A phenylalanine on a helix of Penicillium thioredoxin lay at the centre of this site, its aromatic ring surrounded by a largely polar, acidic surface. A 94-residue minibinder faced it with its second and third helices. All structures and binding outcomes described here were computed, and none was measured in an assay.

Target sequence: MPVKEITSMQDFNEALFTDGSVVVLDSWAKSSKPCEAIAPVMEELSEKFDHARFYKMDVGAVDDVAQELGISVTPTVLLFRDGLKITEVVGAHPKTIENAIHEALPSEIHGVGET

Starting binder: MSREEVEARVEELFERFARIIERDAGRRLTPIERKQLKLQFRKMAAVMADMVHSEPGVVDRLSRIALRIAKYHGASDDVARDIREIFEALAALA

Modelled complex:
């Protein structure tokens, strides 16, 4: 599935509380080489981890959300579940991002039935 | 209603939410679990305040998420009505 764009606080709030999925937010800035470097990685990960929901946000365009999240470095990839920040990866670190998603997902993937 | 009264009411609703979970699950939440639950509840309350007037389905959506959170902590579907009442009360504060 394509990475969806967050363009407002309303978009962000809806993303956080849609269905209990792990939410992966790529916070990025225009003309940032590190942000450009991880964009295709995020698209690949969105196909690999189709049980997670992937979003991207231009921190300059949605500065109220960026301020709420305390984003000072781009890229920063944040992971949420049910409105709670699970973790964040500061900087363009593809393997670290993938490992964080993998570790967040086993409970979400297995949550279809109560254990 | 003053800001202080709203904050007090939200805190009261959180305490009720936590008590419903503990009573139905038959256990107490740890301090870490309680802190995380409080953060989740406060964000859901903020989302309710931001969205309830423009998106009326948010009450039902947040109630279902809250039930999933409660079940993660060991509660059963039996608490669904009580949780819905809490989220309806949050909507009334908005």
């Amino acid at each position: 599935m394509p990475v969806k764009e967050i363009t407002s606080m309303q978009d962000f709030n809806e993303a956080l509380f849609t269905d209990g999925s792990v939410v992966v937010l790529d916070s990025w800035a225009k003309s940032s080489k590190p942000c450009e470097a991880i964009a295709p990685v995020m698209e690949e990960l969105s196909e690999k981890f189709d049980h997670a929901r992937f979003y991207k946000m231009d921190v300059g365009a949605v500065d109220d959300v960026a301020q709420e999240l305390g984003i000072s470095v781009t890229p920063t990839v944040l992971l949420f579940r049910d409105g709670l920040k699970i973790t964040e990866v500061v900087g363009a670190h593809p393997k670290t991002i993938e490992n964080a998603i993998h570790e967040a997902l086993p409970s979400e993937i297995h949550g279809v039935g109560e254990t | 209603m003053s800001r202080e009264e709203v904050e007090a009411r939200v805190e009261e609703l959180f305490e009720r939410f936590a008590r419903i979970i503990e009573r139905d699950a038959g256990r107490r939440l740890t301090p870490i679990e309680r802190k995380q639950l409080k953060l989740q509840f406060r964000k859901m309350a903020a989302v309710m305040a931001d969205m309830v007037h423009s998106e009326p389905g948010v009450v039902d959506r947040l109630s279902r998420i809250a039930l999933r959170i409660a079940k993660y902590h060991g509660a059963s579907d039996d608490v669904a009505r009580d949780i819905r009442e809490i989220f309806e009360a949050l909507a009334a504060l908005a």

Each candidate carried one swap in the incumbent, the best design up to that point.

The binder bearing Q36M was predicted to engage the target less tightly than the starting design. The glutamine, on helix 2, had rested against target L84. Methionine might seem a natural partner for leucine, but the candidate could not be placed reliably, leaving the cause unclear.

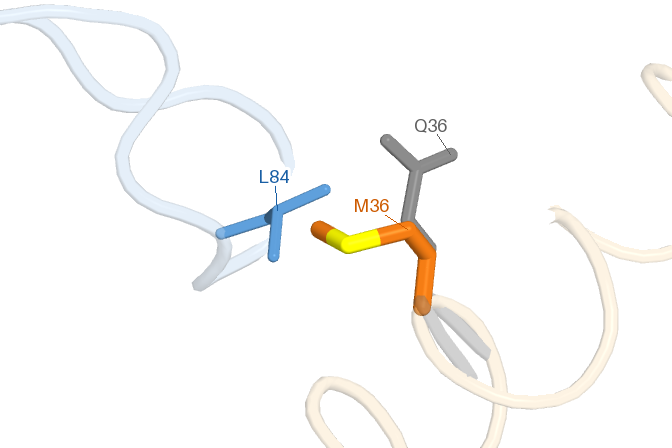
Q36M laid onto the earlier pose beside target L84, with the old side chain gray, the new one orange and the target blue. These views use one predicted model apiece and draw its polar contacts as dashes; the text counts only contacts that most of the models share.

After M44E, modelled binding was far looser. The helix 2 methionine had lain against the central phenylalanine, target F17. No dependable pose emerged, but pressing a carboxylate against that ring would probably strip it of water with little in return.

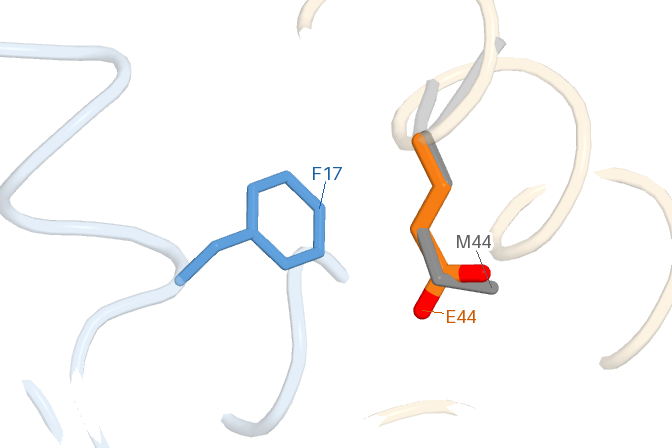
M44E laid onto the earlier pose, with target F17.

With K43R in place on helix 2, predicted binding was far better. The lysine had touched target L16 and F17 and formed a salt bridge with target E68. Arginine kept all of this, reached target F12 and hydrogen-bonded to the backbone of target G83. Its broad guanidinium group apparently served both an acid and a backbone acceptor. This candidate became the incumbent.

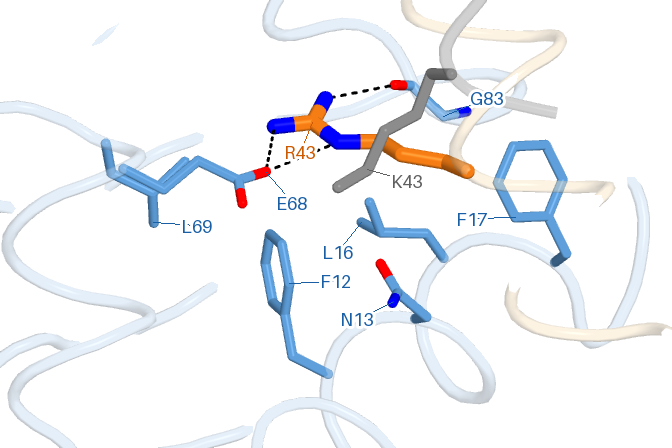
K43R among target F12, L16, F17, E68 and G83.

The candidate bearing R68F, on helix 3, was computed to hold the target far less tightly than the incumbent. Binder R68 had leaned on target D82 and paired with its charge. A phenyl ring could offer no such salt bridge, and the binder's placement became uncertain.

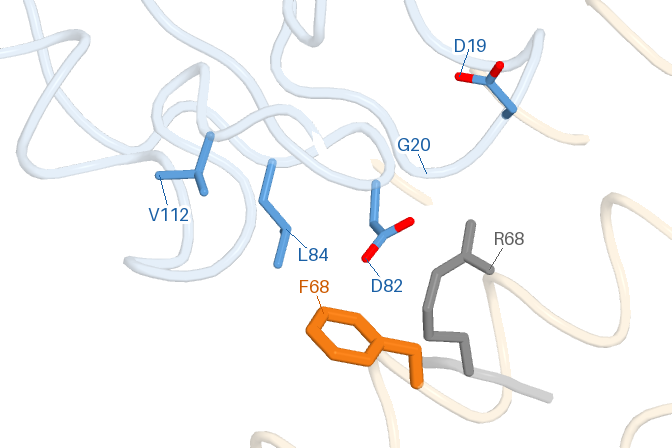
R68F with target D19, G20, D82 and L84.

After R68H, the binder was expected to bind much more loosely. Histidine made a hydrogen bond to target D82 in place of the salt bridge, while binder I65 lost its contact with that aspartate and binder L39 gained one with target L84. A shorter, mostly neutral side chain seemed a poor substitute for a full charge.

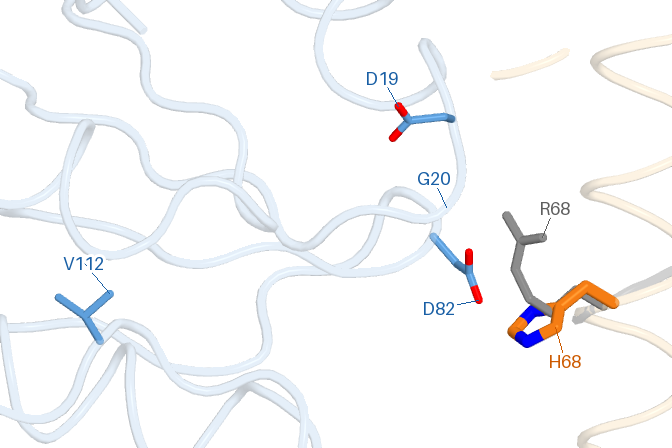
R68H with target D19, G20 and D82.

With L62E on helix 3, the binding prediction was far worse. The leucine had formed part of the nonpolar surface around target F17. The candidate had no trustworthy pose, though a charge there may have disturbed either that surface or the binder's own packing.

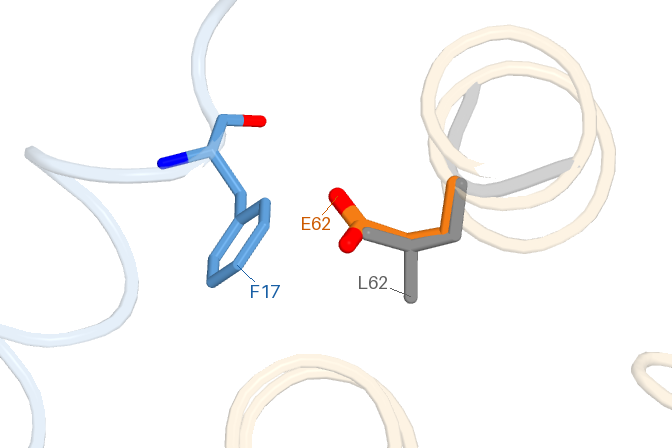
L62E laid onto the earlier pose, with target F17.

The binder bearing R61D was predicted to engage far less tightly. From helix 3, the arginine had hydrogen-bonded to the backbone of target F17 and touched target T18. Aspartate kept no lasting contact, presumably because it was short, could not donate that bond and shared the charge of nearby target E14.

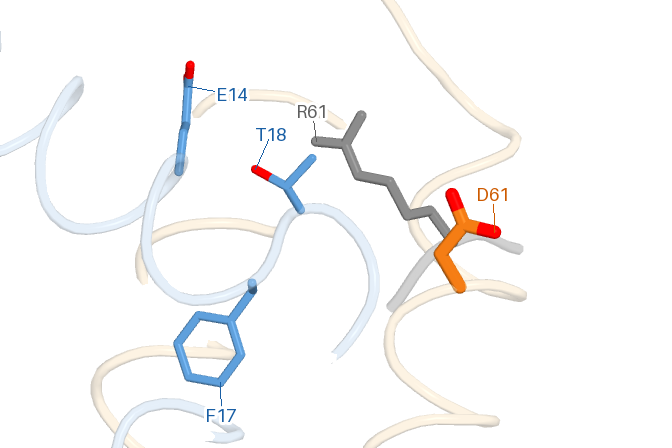
R61D with target E14, F17 and T18.

After R68Q, computed binding was much looser. The packing and salt bridge with target D82 disappeared, and glutamine found no stable partner. Length and polarity without positive charge were apparently not enough.

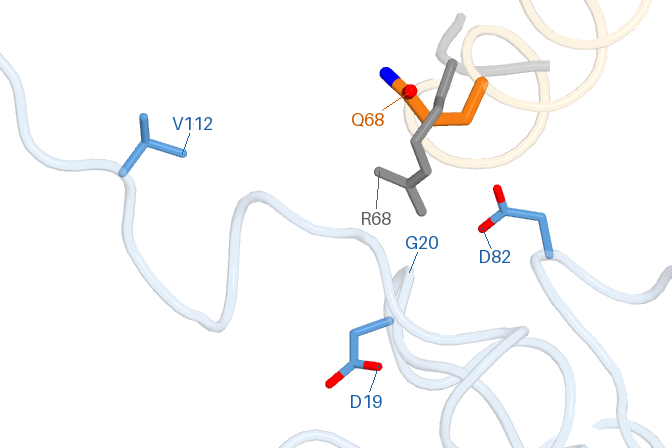
R68Q with target D19, G20 and D82.

With L39V on helix 2, the binder was expected to bind worse. The leucine had made no persistent target contact, and valine only grazed target G83. The contacts explained little, although valine's weaker preference for helices may have mattered.

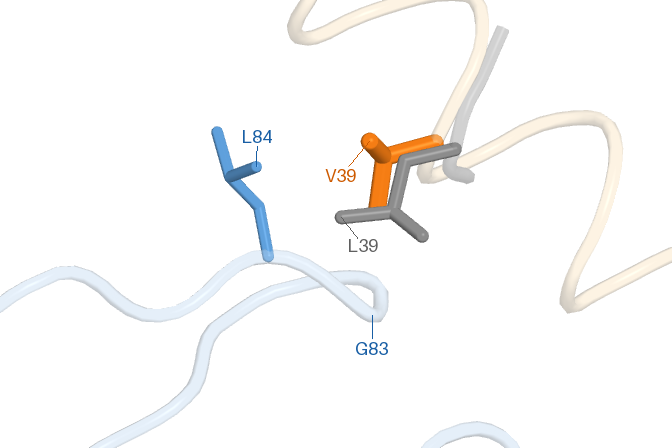
L39V with target G83 and L84.

The candidate bearing A46I, also on helix 2, held the target less tightly in the model. Isoleucine merely brushed target N13, as alanine had. Elsewhere, target D19 gained packing from binder R61 and a salt bridge from binder R64, so the contacts did not account for the decline.

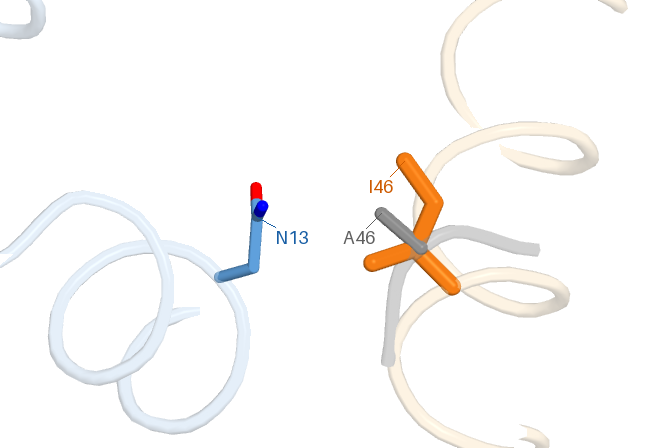
A46I with target N13.

After R43P, predicted binding was far looser. Proline still touched target F17, but gave up the arginine's contacts with target F12, L16, E68 and G83. It probably strained helix 2 as well, lacking a backbone amide hydrogen. New packing between binder V47 and target E14 did not compensate.

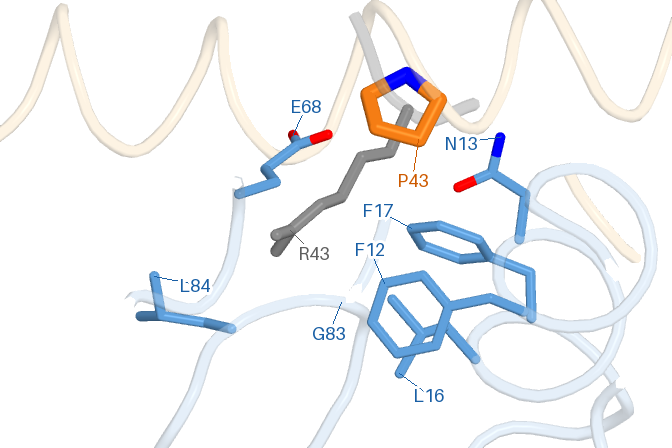
R43P among target F12, L16, F17, E68 and G83.

With R68V in place, modelled binding was far worse. No reliable pose was found, and a small hydrocarbon could not reproduce the salt bridge to target D82. Like phenylalanine, histidine and glutamine, valine lacked arginine's combination of reach and dependable charge, the likely common cause.

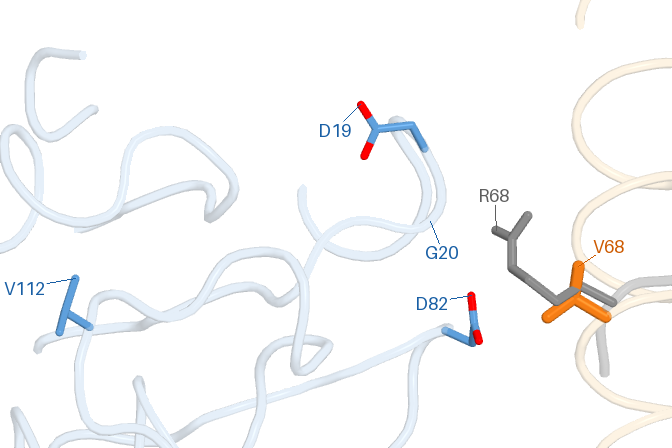
R68V with target D19, G20 and D82.

The binder bearing M51K, on helix 2, was predicted to engage the target more tightly than the incumbent. Lysine lay against target E14, as methionine had, but brought a positive charge to that acid. The new salt bridge to E14 actually came from binder R61, while binder L62 lost contact with target F17. Better charge matching plausibly outweighed the lost packing. This candidate, which retained K43R, became the incumbent.

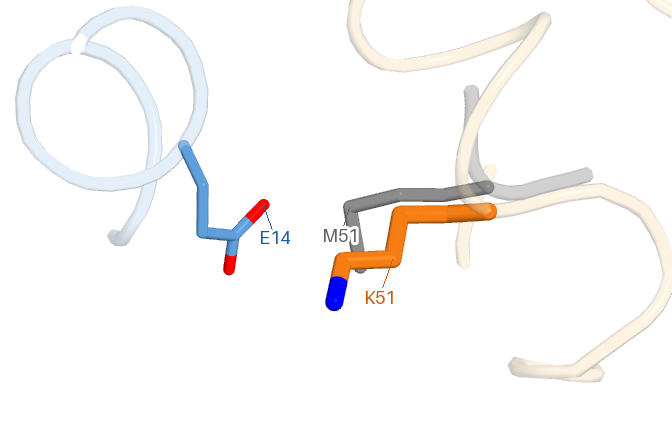
M51K with target E14.

After M48A, the binder was expected to bind more loosely. Neither residue at this helix 2 position kept contact with the target, yet neighbouring binder V47 lost its hold on target F17. The methionine may have supported the binding face from behind.

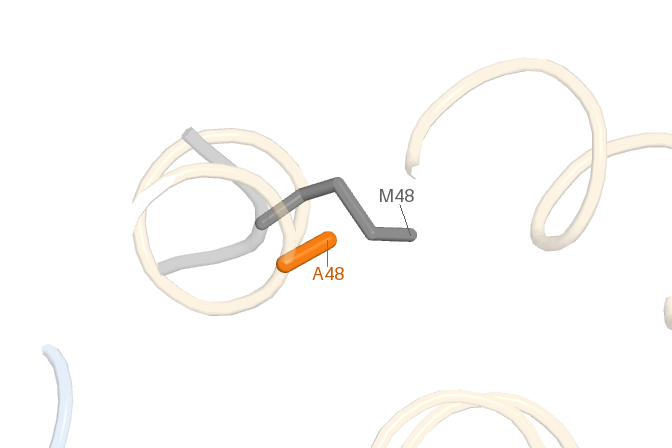
M48A, with no target residue close enough to be drawn.

With I69L on helix 3, computed binding was worse. The side chain's contact moved from target D82 to target L84. Binder Q40, R68 and Y72 gained packing against target G83, D82 and L84 respectively, while binder Q36 left L84. The hydrogen bonds from binder Q40 and R43 to the target backbone at D82 and G83 were also lost, suggesting that they were worth more than the added packing.

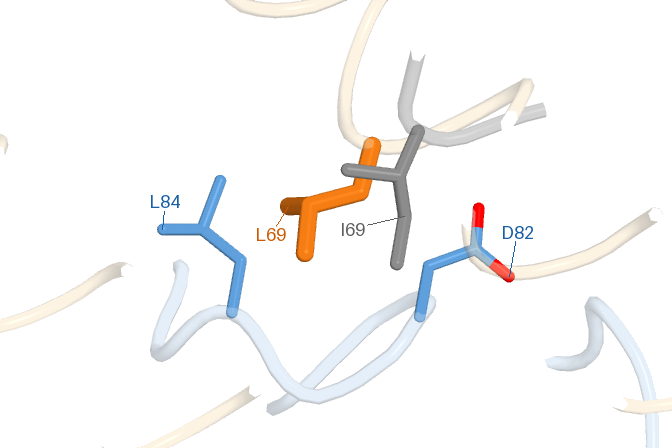
I69L with target D82 and L84.

The candidate bearing S76T was predicted to engage about as tightly as the incumbent. Neither serine nor threonine at this loop position made sustained contact with the target. Binder R68 gained packing against target D82 without evident benefit, and the swap was not kept.

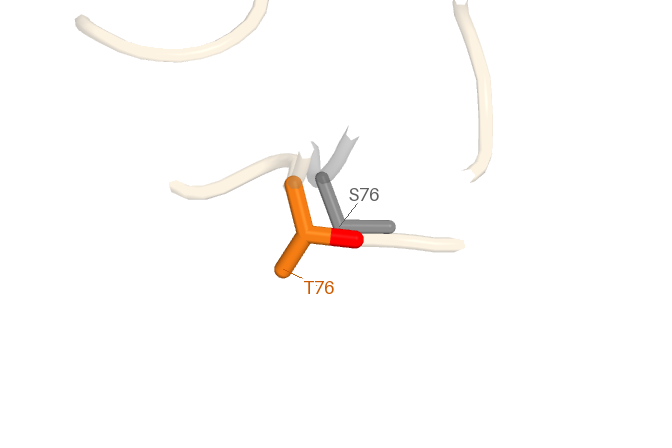
S76T, with no target residue close enough to be drawn.

After D77E, modelled binding was much as before. This helix 4 position kept its charge and still had no regular target partner. Binder R68 gained packing against target D82, while binder Q40 lost its contact with target L84. The incumbent stayed.

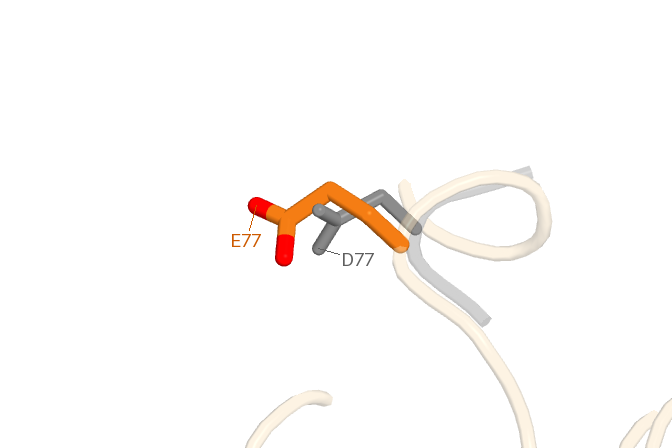
D77E, with no target residue close enough to be drawn.

The best design overall carried K43R and M51K. It was predicted to bind far better than the starting binder, and its interface was modelled with confidence.

Final binder: MSREEVEARVEELFERFARIIERDAGRRLTPIERKQLKLQFRRMAAVMADKVHSEPGVVDRLSRIALRIAKYHGASDDVARDIREIFEALAALA

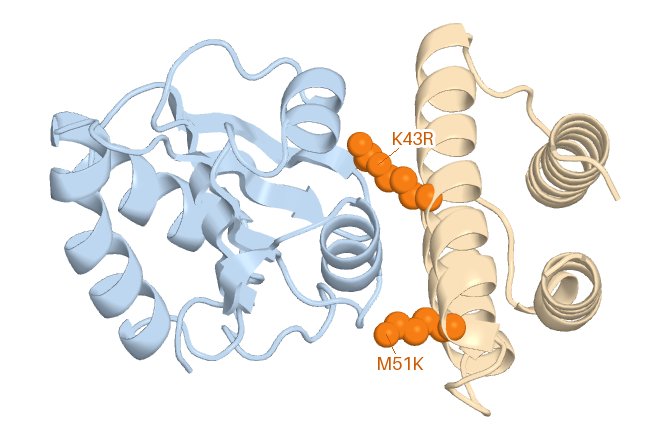
The final complex, with the target pale blue, the binder pale orange and the side chains changed by K43R and M51K as orange spheres.

The predictions favored a binder that surrounded target F17 with nonpolar side chains and met the neighbouring acids with long, positive ones. Binder M44, V47 and I65 covered the ring, together with R43, which also reached target E68 and the backbone of target G83. Arginine at binder position 68 paired with target D82, and none of its tested replacements came close. Binder K51 and R61 faced target E14, with R61 also bonding to the backbone of target F17. Along the target's D82 to L84 stretch, the preferred arrangement kept binder Q36 and I69 and the hydrogen bond from binder Q40.

The predictions disfavored acids at binder positions 44, 61 and 62, proline at 43, isoleucine in place of A46, and the shortening of binder L39 or M48, even though neither held the target steadily. Added contacts alone did not ensure better predicted binding. This target appeared to reward matched charges and intact hydrogen bonds to its backbone, arranged around a well-covered phenylalanine.